A binder for this site on a DUF1330 domain-containing protein from Phycisphaerales faces two chemical tasks at once. It must cover nonpolar side chains presented by strands and helices, and it must accommodate the charged groups among them, which are costly to take out of water without a partner.

The target sequence is: MTQSRFELLVGLHVTDQDVYATYRKMMMPILEKYKGSFTYDFAVDQNFTSGAEHPINRLFVITFPDEQGRSQFFNDPDYKQVREKWFNPAVAGATIISSWITT

We start from a nanobody of 117 residues: QVQLAESGGGLVQPGGSLRLSCSASGGTSSLLDMGWYRQAPGKQRELVASIYVLGPSPTNYADSVKGRFTISRDNVEKRVYLEMNNLKPEDTAVYYCNADTLLGDYWGQGTQVTVSS

Co-folded model of the target and the binder:
């Protein structure tokens, strides 16, 4: 019996790859606390067609046990500090392309 | 990036009702959740109600407003509502719309709600 997962497909415009890499290191323990993970994670070379209002050079799926876990992660005070220090300086744009529940 | 516009505050008698509205515009493609917070004079800002923007839109309420307040969103527009019923003097506060996004939190300028006889 497979439990449902809540998943987000996100496209970023990363402008500082080293700072973004530090963001990933610092956020991973917090993501794991809420049983989240990345199921896909790609560098994107070229945007042939895009609905985003910014370039997308990083594309990933981040998954959680449910939407409550997703909300708790993004509202965690430690995560918010990590985001402000390492994500925000490294990322010029972020788009949620889609979200869904995997059963 | 995200701009929030609140409306619907005002003066009302105890037991009365108000409906607050908040619309989000600008960079809403990273929007995760919206909600309402309030701050009375001399107190810290507190969550009143929140709603997830993605999926089936689960809601969350402060204990002090459960059964009296209802948060909802417009399925077509990036707008949330707070229906406030059976208002009490202790509900007097400035009410702030909040949007949580991948990039951070954004806040409206606030709308005053005053409950007084």
């Amino acid at each position: 019996m497979t439990q449902s997962r809540f998943e987000l497909l996100v496209g970023l415009h990363v402008t500082d790859q080293d700072v973004y890499a530090t963001y990933r290191k610092m956020m991973m323990p917090i993501l794991e606390k809420y049983k989240g993970s990345f199921t896909y994670d790609f560098a994107v070379d070229q945007n042939f067609t895009s609905g985003a209002e910014h370039p997308i050079n990083r594309l990933f799926v981040i998954t959680f046990p449910d939407e409550q876990g997703r909300s708790q992660f993004f509202n965690d005070p430690d995560y918010k500090q990590v985001r402000e220090k390492w994500f925000n300086p490294a990322v010029a744009g972020a788009t949620i392309i889609s979200s869904w529940i995997t059963t | 990036q995200v701009q929030l516009a609140e409306s619907g505050g005002g003066l009302v008698q105890p037991g009365g009702s108000l409906r607050l509205s908040c619309s989000a515009s600008g960079g809403t493609s990273s929007l995760l959740d919206m909600g309402w917070y309030r701050q009375a004079p001399g107190k810290q800002r507190e969550l009143v109600a929140s709603i997830y923007v993605l999926g089936p839109s689960p809601t969350n309420y402060a204990d002090s407003v459960k059964g009296r307040f209802t948060i909802s969103r417009d399925n077509v527009e990036k707008r949330v509502y707070l229906e406030m019923n059976n208002l009490k003097p202790e509900d007097t506060a400035v009410y702030y719309c909040n949007a949580d996004t991948l990039l951070g939190d954004y806040w409206g300028q606030g709308t005053q709600v005053t409950v007084s006889s």

All structures and binding outcomes here come from computation, and none has been measured. Numbering runs sequentially along each chain and follows no antibody scheme. Each trial makes one or more swaps in the template, the best design so far. Swapped residues belong to the binder, and the residues they touch belong to the target.

Trial 1 makes the swap Y52R in CDR2, where Tyr52 lies against the target's helical residues Glu67, Gln68 and Ser71. Compared with the template, the variant is predicted to bind worse. Arg52 forms a salt bridge with Glu67 and a hydrogen bond to Ser71, but it leaves Gln68, and binder Asp33 ends up near the like-charged Glu67. A new salt bridge apparently need not repay the loss of a ring.

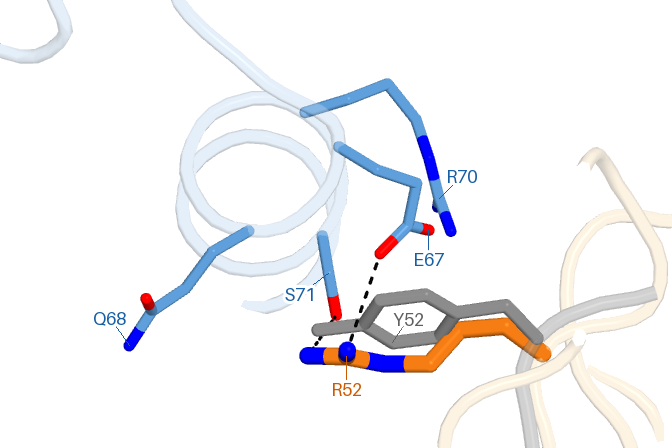
Y52R, with the old side chain in gray, the new in orange, and target Glu67, Gln68, Arg70 and Ser71 in blue. Each close-up shows one of several predicted models, with close polar atoms joined by dashes; the discussion ignores those that don't recur across predictions.

Trial 2 is L54I, also in CDR2. Leu54 rests on the strand residues Phe6 and Ser99. In terms of predicted binding, this is neither a gain nor a loss. Ile54 keeps Phe6 and trades Ser99 for Leu8 and Arg70, so either isomer seems to fit. The template keeps leucine.

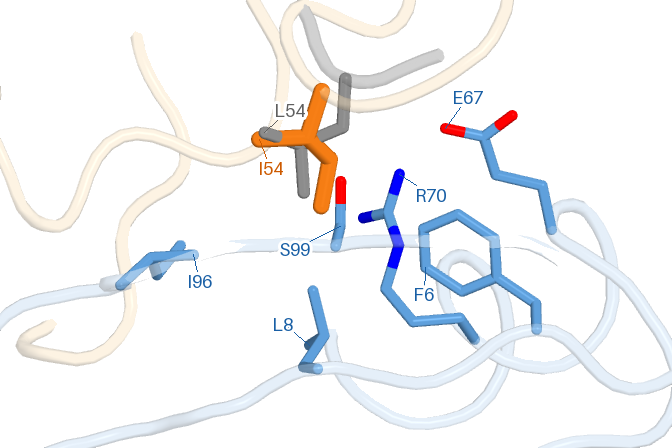
L54I among target Phe6, Leu8, Arg70 and Ser99.

Trial 3 combines S29R, L102K and G104D. In CDR1, Ser29 touches Thr95 and pairs its backbone with that of Ile96. In CDR3, Leu102 sits among Val10, Phe74, Ala94 and Ile96, while Gly104 grazes Arg83. With these swaps, the complex is expected to form far less readily, and no reliable binding geometry emerges. Lysine in a nonpolar pocket is a plausible cause, though the swaps cannot be separated.

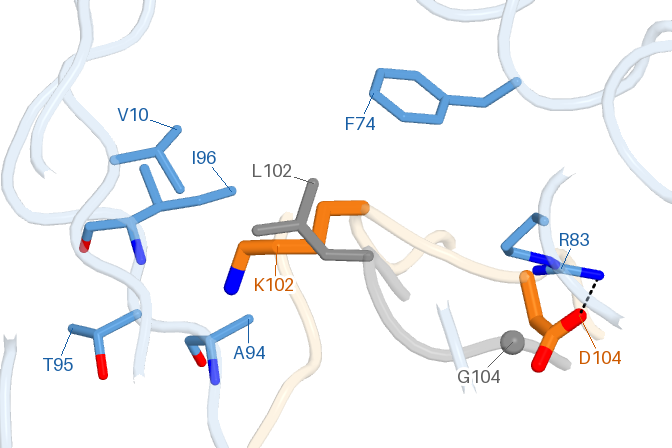
L102K and G104D with target Val10, Phe74, Arg83, Ala94 and Ile96.

Trial 4 joins S29N, S30A and L103Y. Ser29 and Ser30 lie on Thr95 and Ala94, respectively. Leu103 touches Phe87 and Ala94, and its backbone hydrogen-bonds to Asn88. The swaps leave the binder's modelled affinity about the same and are not kept. Asn29 behaves like serine, Ala30 makes lighter contact, and Tyr103 gives up Phe87 while gaining Gly93 and a hydrogen bond to the Ala94 backbone. Gains and losses may cancel.

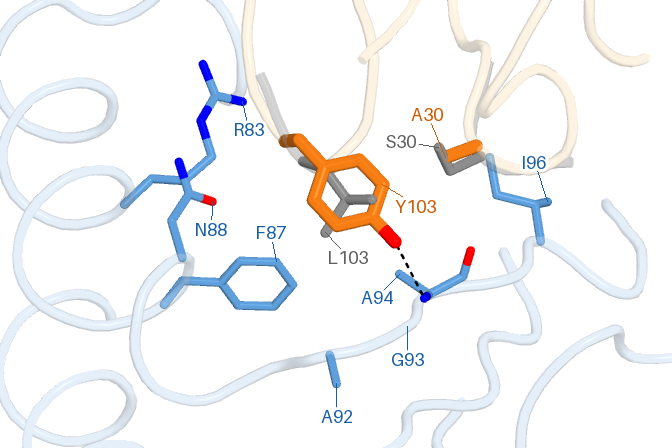
L103Y and S30A near target Phe87, Asn88, Gly93, Ala94 and Ile96.

Trial 5, L102D, changes only the leucine that contacts Val10, Phe74, Ala94 and Ile96. Against the template, the prediction is far worse, and the binder can no longer be placed with confidence. Here a single swap is responsible. The likely reason is that a carboxylate must shed water to enter this pocket and cannot replace leucine's nonpolar packing.

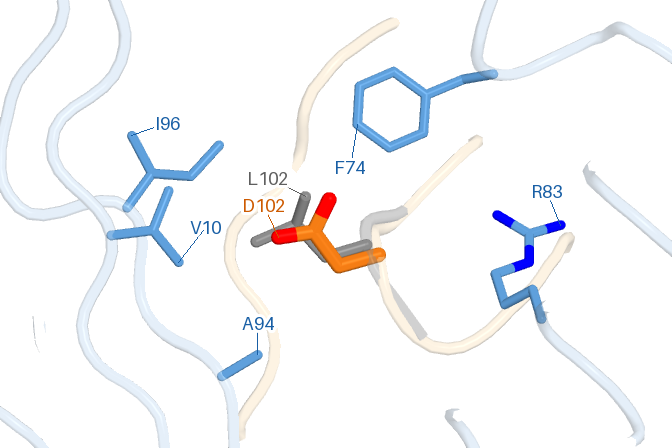
L102D with target Val10, Phe74, Ala94 and Ile96.

Trial 6 makes S29Y, at the serine running alongside Thr95 and Ile96. For computed binding, this is no step forward or back, and the template stays. Tyr29 reaches target Glu53, while binder Ser30 loses its packing on Ala94. The bond to Ile96 survives, presumably because it involves only backbone atoms.

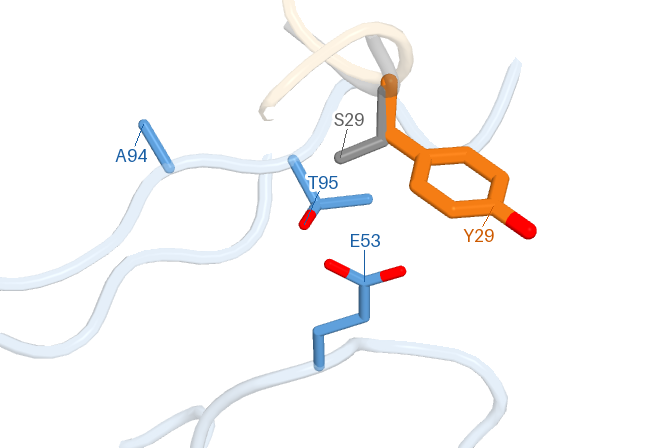
S29Y beside target Glu53, Ala94 and Thr95.

Trial 7 combines L31V, L32F and D105F. Leu31 brushes Ile96, Leu32 lies against Arg70, Phe74 and Ile96, and Asp105 forms a salt bridge with Lys80. After these swaps, the complex is predicted to form far less readily. Phe32 adds Leu8, and Phe105 touches Asn75 and Lys80, but the salt bridge is gone and binder Ser30, Tyr52 and Leu54 all lose some packing. The missing charge or the added bulk could be responsible.

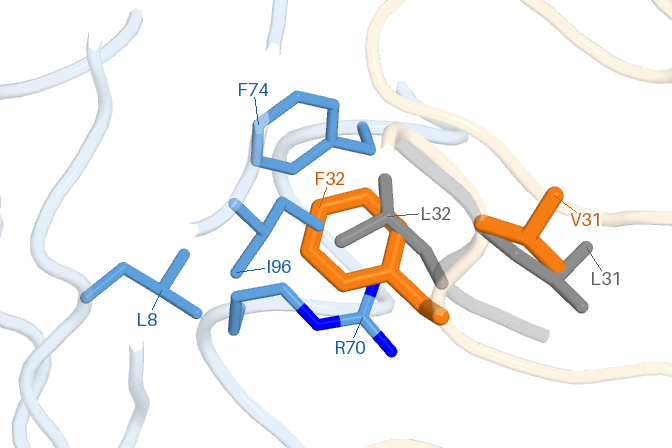
L32F and L31V with target Leu8, Arg70, Phe74 and Ile96.

Trial 8 is G55L, at a CDR2 glycine that only skims Glu67. The swap makes no real difference to predicted binding and is dropped. Leu55 finds no lasting partner, and a nonpolar side chain probably earns little without a surface to cover.

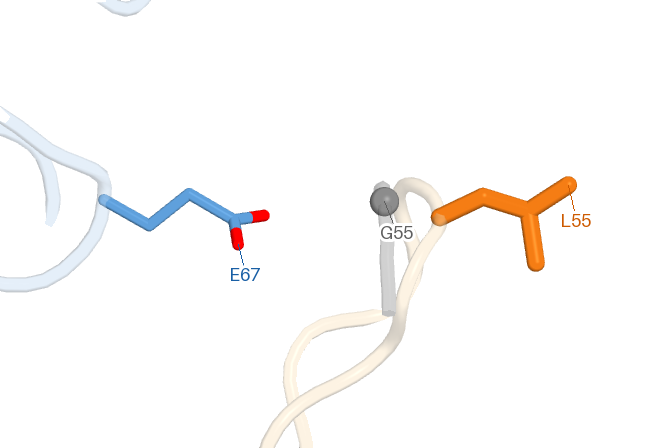
G55L near target Glu67.

Trial 9 makes L103F, replacing the leucine on Phe87 and Ala94. Relative to the template, predicted binding is better. Phe103 keeps those contacts and the backbone bond to Asn88, and spreads over Asn88, Val91 and Gly93. Elsewhere, binder Ser29 gains a hydrogen bond to the Ala94 backbone, while binder Leu102 leaves Val10. The ring probably covers this patch more fully than leucine. This design becomes the template.

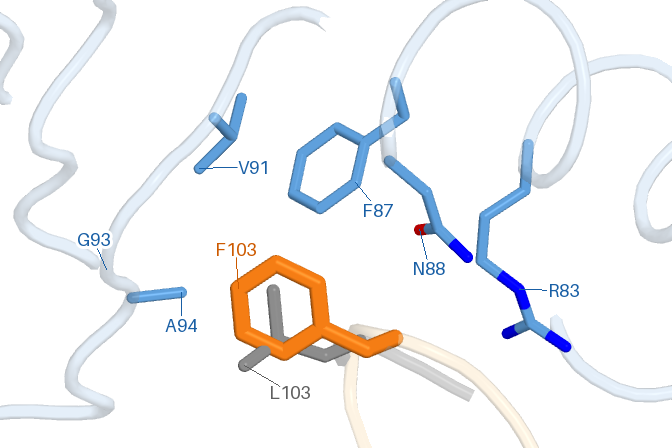
L103F among target Phe87, Asn88, Val91, Gly93 and Ala94.

Trial 10 brings together S30L, F103D and G104T. Ser30 touches Ala94, Phe103 covers the patch just described, and Gly104 grazes Arg83. In terms of modelled binding, this is a large step backward. Leu30 and Thr104 keep the old contacts, but Asp103 holds on only through backbone bonds to Arg83 and Asn88, and binder Ser29 loses its hydrogen bonds to Ala94 and Thr95. Loss of the ring is the likeliest cause, though it is not isolated.

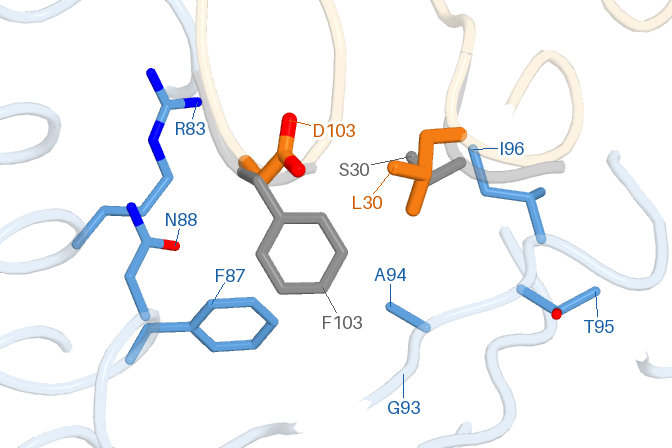
F103D and S30L with target Arg83, Phe87, Asn88, Ala94 and Thr95.

Trial 11 combines L54Y, T101K and L102N. In this template, Leu54 touches Phe6, Leu8, Ile96 and Ser99, Thr101 brushes Arg83, and Leu102 contacts Phe74, Ala94 and Ile96. With these swaps, the complex is expected to form far less readily. There is no trustworthy structure to inspect, but the result fits a need for a nonpolar residue at binder position 102.

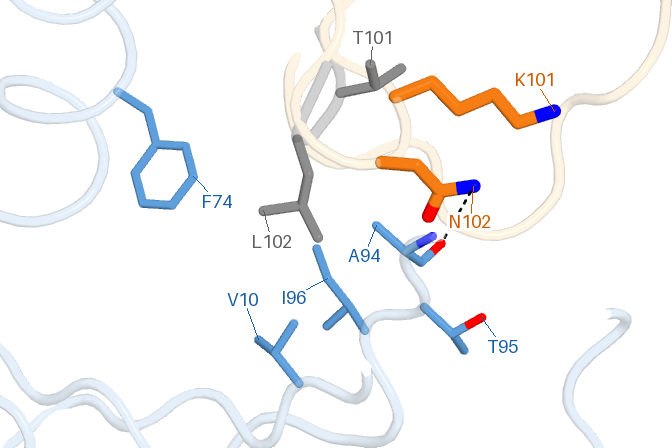
L102N and T101K with target Val10, Phe74, Ala94 and Ile96.

Trial 12 repeats L54I, now that the leucine reaches Leu8 and Ile96 as well as Phe6 and Ser99. The swap leaves predicted binding about where it was, and leucine stays. Ile54 loses Ser99, but the backbone of binder Gly55 bonds to that serine, and binder Pro56 meets target Ile101. The loop appears to compensate.

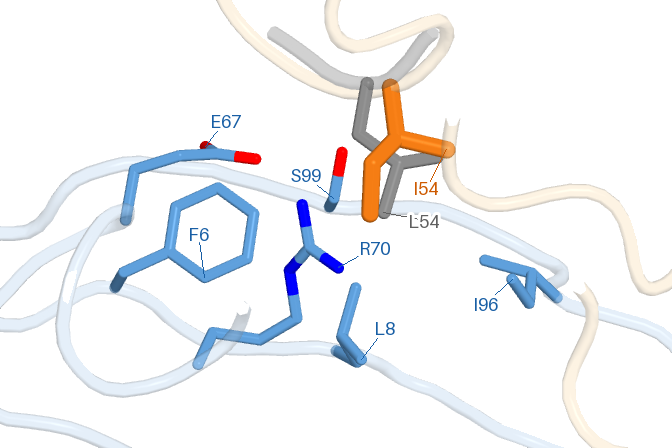
L54I with target Phe6, Leu8, Ile96 and Ser99.

Trial 13 makes L32Y, G104I and D105Y. Leu32 lies on Arg70, Phe74 and Ile96, Gly104 is just within reach of Arg83, and Asp105 pairs with Lys80. Against the template, computed binding is far worse, with no dependable placement of the binder. As in trial 7, residue 32 grows while residue 105 loses its charge, so we cannot tell which matters, and replacing the glycine may add strain.

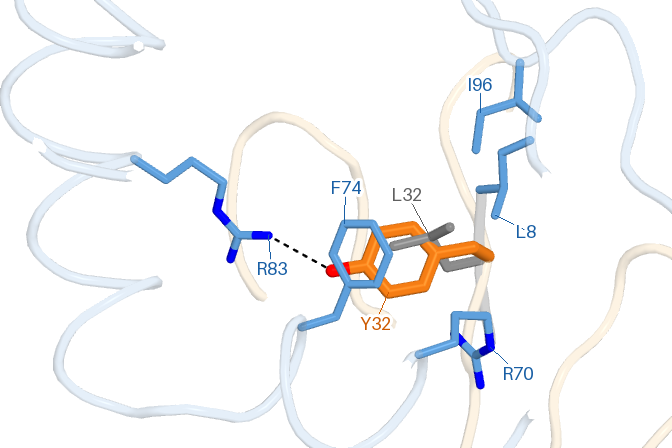
L32Y with target Leu8, Arg70, Phe74 and Ile96.

Trial 14 joins Y52R, T101V and L102S. Tyr52 rests on Glu67 and Ser71, Thr101 skims Arg83, and Leu102 occupies its nonpolar pocket. For predicted binding, the set is a large loss, and the geometry of the complex is uncertain. Y52R is already unfavorable alone, and serine is probably too small and polar to stand in for Leu102.

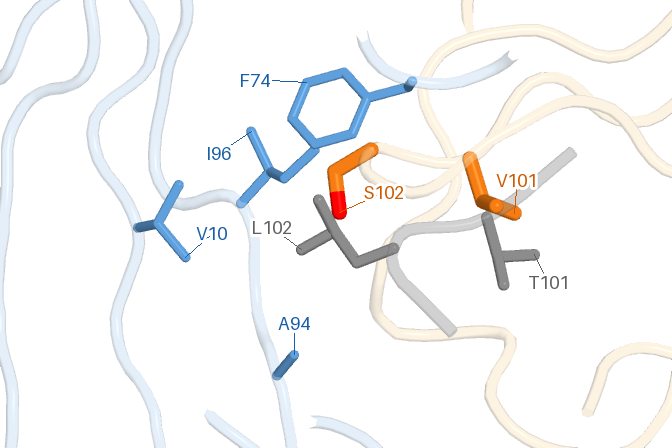
L102S and T101V near target Val10, Phe74, Ala94 and Ile96.

Trial 15 is D100L in CDR3. Asp100 pairs with Arg83 in the starting design, but in the current template it merely brushes Phe74 and Asn75. Upon this swap, the complex is predicted to form more readily. Leu100 touches the same residues just as lightly, so its own contacts do not explain the gain. Removing an unpaired charge may help, as may new contacts from binder Tyr52 to Gln68 and from the binder's Phe103 backbone to Arg83. Leu100 joins the template.

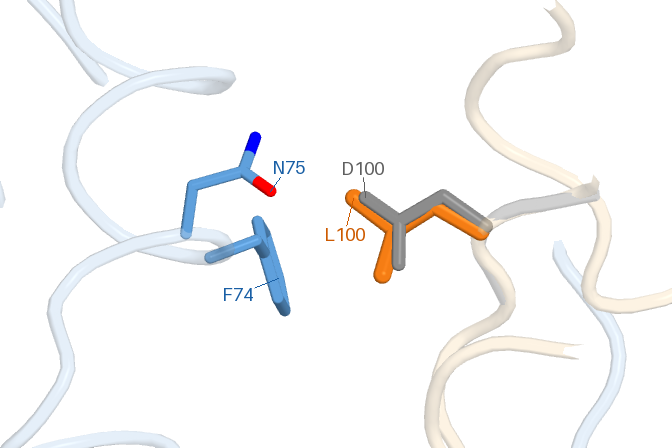
D100L beside target Phe74 and Asn75.

Trial 16 makes Y52F, S57G and P58I in CDR2. Tyr52 lies on Glu67, Gln68 and Ser71, Ser57 has no stable partner, and Pro58 rests on Glu67. Together the swaps make the binder's predicted affinity better, and all are carried forward. Phe52 keeps tyrosine's contacts, Gly57 remains free, and Ile58 only grazes Glu67. These contacts offer no clear explanation, though the loop's flexibility may have changed.

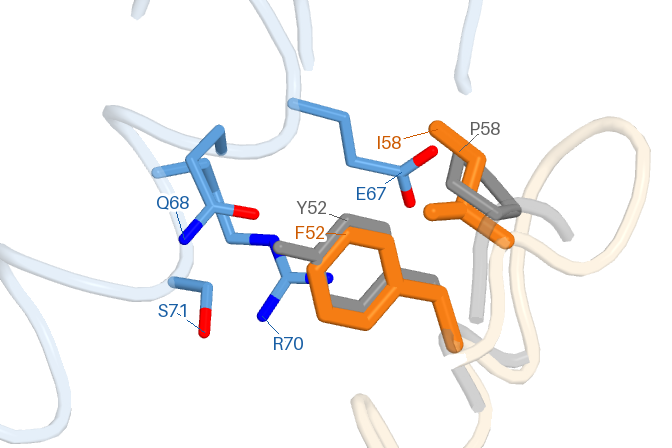
Y52F and P58I with target Glu67, Gln68, Arg70 and Ser71.

Trial 17, F52Y, restores the hydroxyl to the ring lying on Glu67, Gln68 and Ser71. Compared with the template, modelled binding is about equivalent, and Phe52 stays. Tyr52 retains Glu67 and Ser71 but not Gln68. Since either ring serves, the previous gain probably comes from S57G, P58I or both.

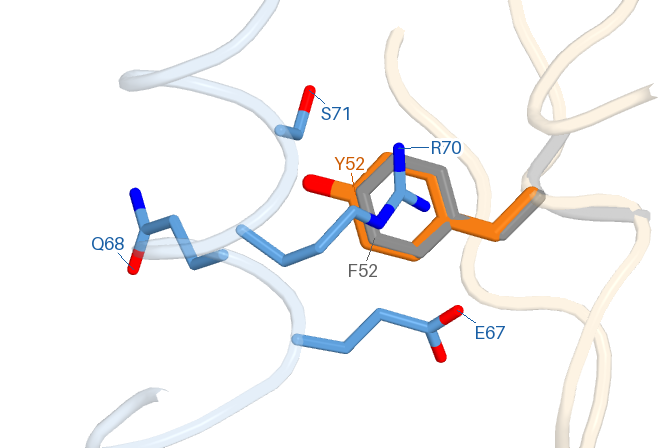
F52Y with target Glu67, Gln68, Arg70 and Ser71.

Trial 18 makes S29I. Ser29 now hydrogen-bonds to Thr95 and the Ala94 backbone, besides pairing with Ile96. In terms of predicted binding, the swap is a step backward. Ile29 keeps the backbone pairing and still touches Thr95, but loses the other hydrogen bonds. Binder Leu32 leaves Arg70, and binder Phe52 moves from Gln68 and Ser71 to Phe6 and Leu8. Asparagine and tyrosine are tolerated in the starting design, so the cost may reflect serine bonds acquired since then, or isoleucine's branched, nonpolar shape.

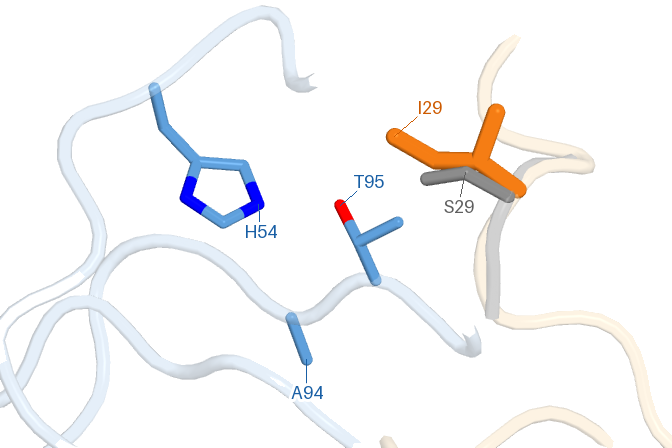
S29I near target His54, Ala94 and Thr95.

The best design is that of trial 16, which carries Y52F, S57G, P58I, D100L and L103F. It is predicted to bind far better than the start, with a confidently modelled interface.

Its sequence is: QVQLAESGGGLVQPGGSLRLSCSASGGTSSLLDMGWYRQAPGKQRELVASIFVLGPGITNYADSVKGRFTISRDNVEKRVYLEMNNLKPEDTAVYYCNALTLFGDYWGQGTQVTVSS

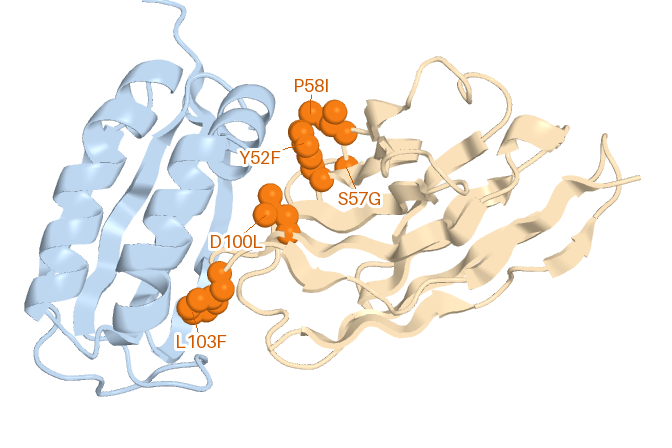
The final complex, with the target in pale blue, the binder in pale orange, and side chains that differ from the start as orange spheres.

What, then, does this target want? The predictions favor a nonpolar center, with binder Leu102 and Leu32 against target Phe74 and Ile96, and binder Phe103 across Phe87, Val91, Gly93 and Ala94. In CDR2 they favor an aromatic ring at 52, leucine or isoleucine at 54, and Gly57 with Ile58, which are tested only together. At binder position 100, leucine is preferred to an unpaired aspartate.

Around this center, the favored design keeps binder Ser29 bonded to the target strand, and pairs binder Asp33 and Asp105 with target Arg70 and Lys80, though neither salt bridge is tested alone. The predictions argue against charged or polar residues at 102, arginine at 52 and isoleucine at 29. On the weaker evidence of combined swaps, they also discourage aspartate at 103, and a larger residue at 32 together with loss of the charge at 105.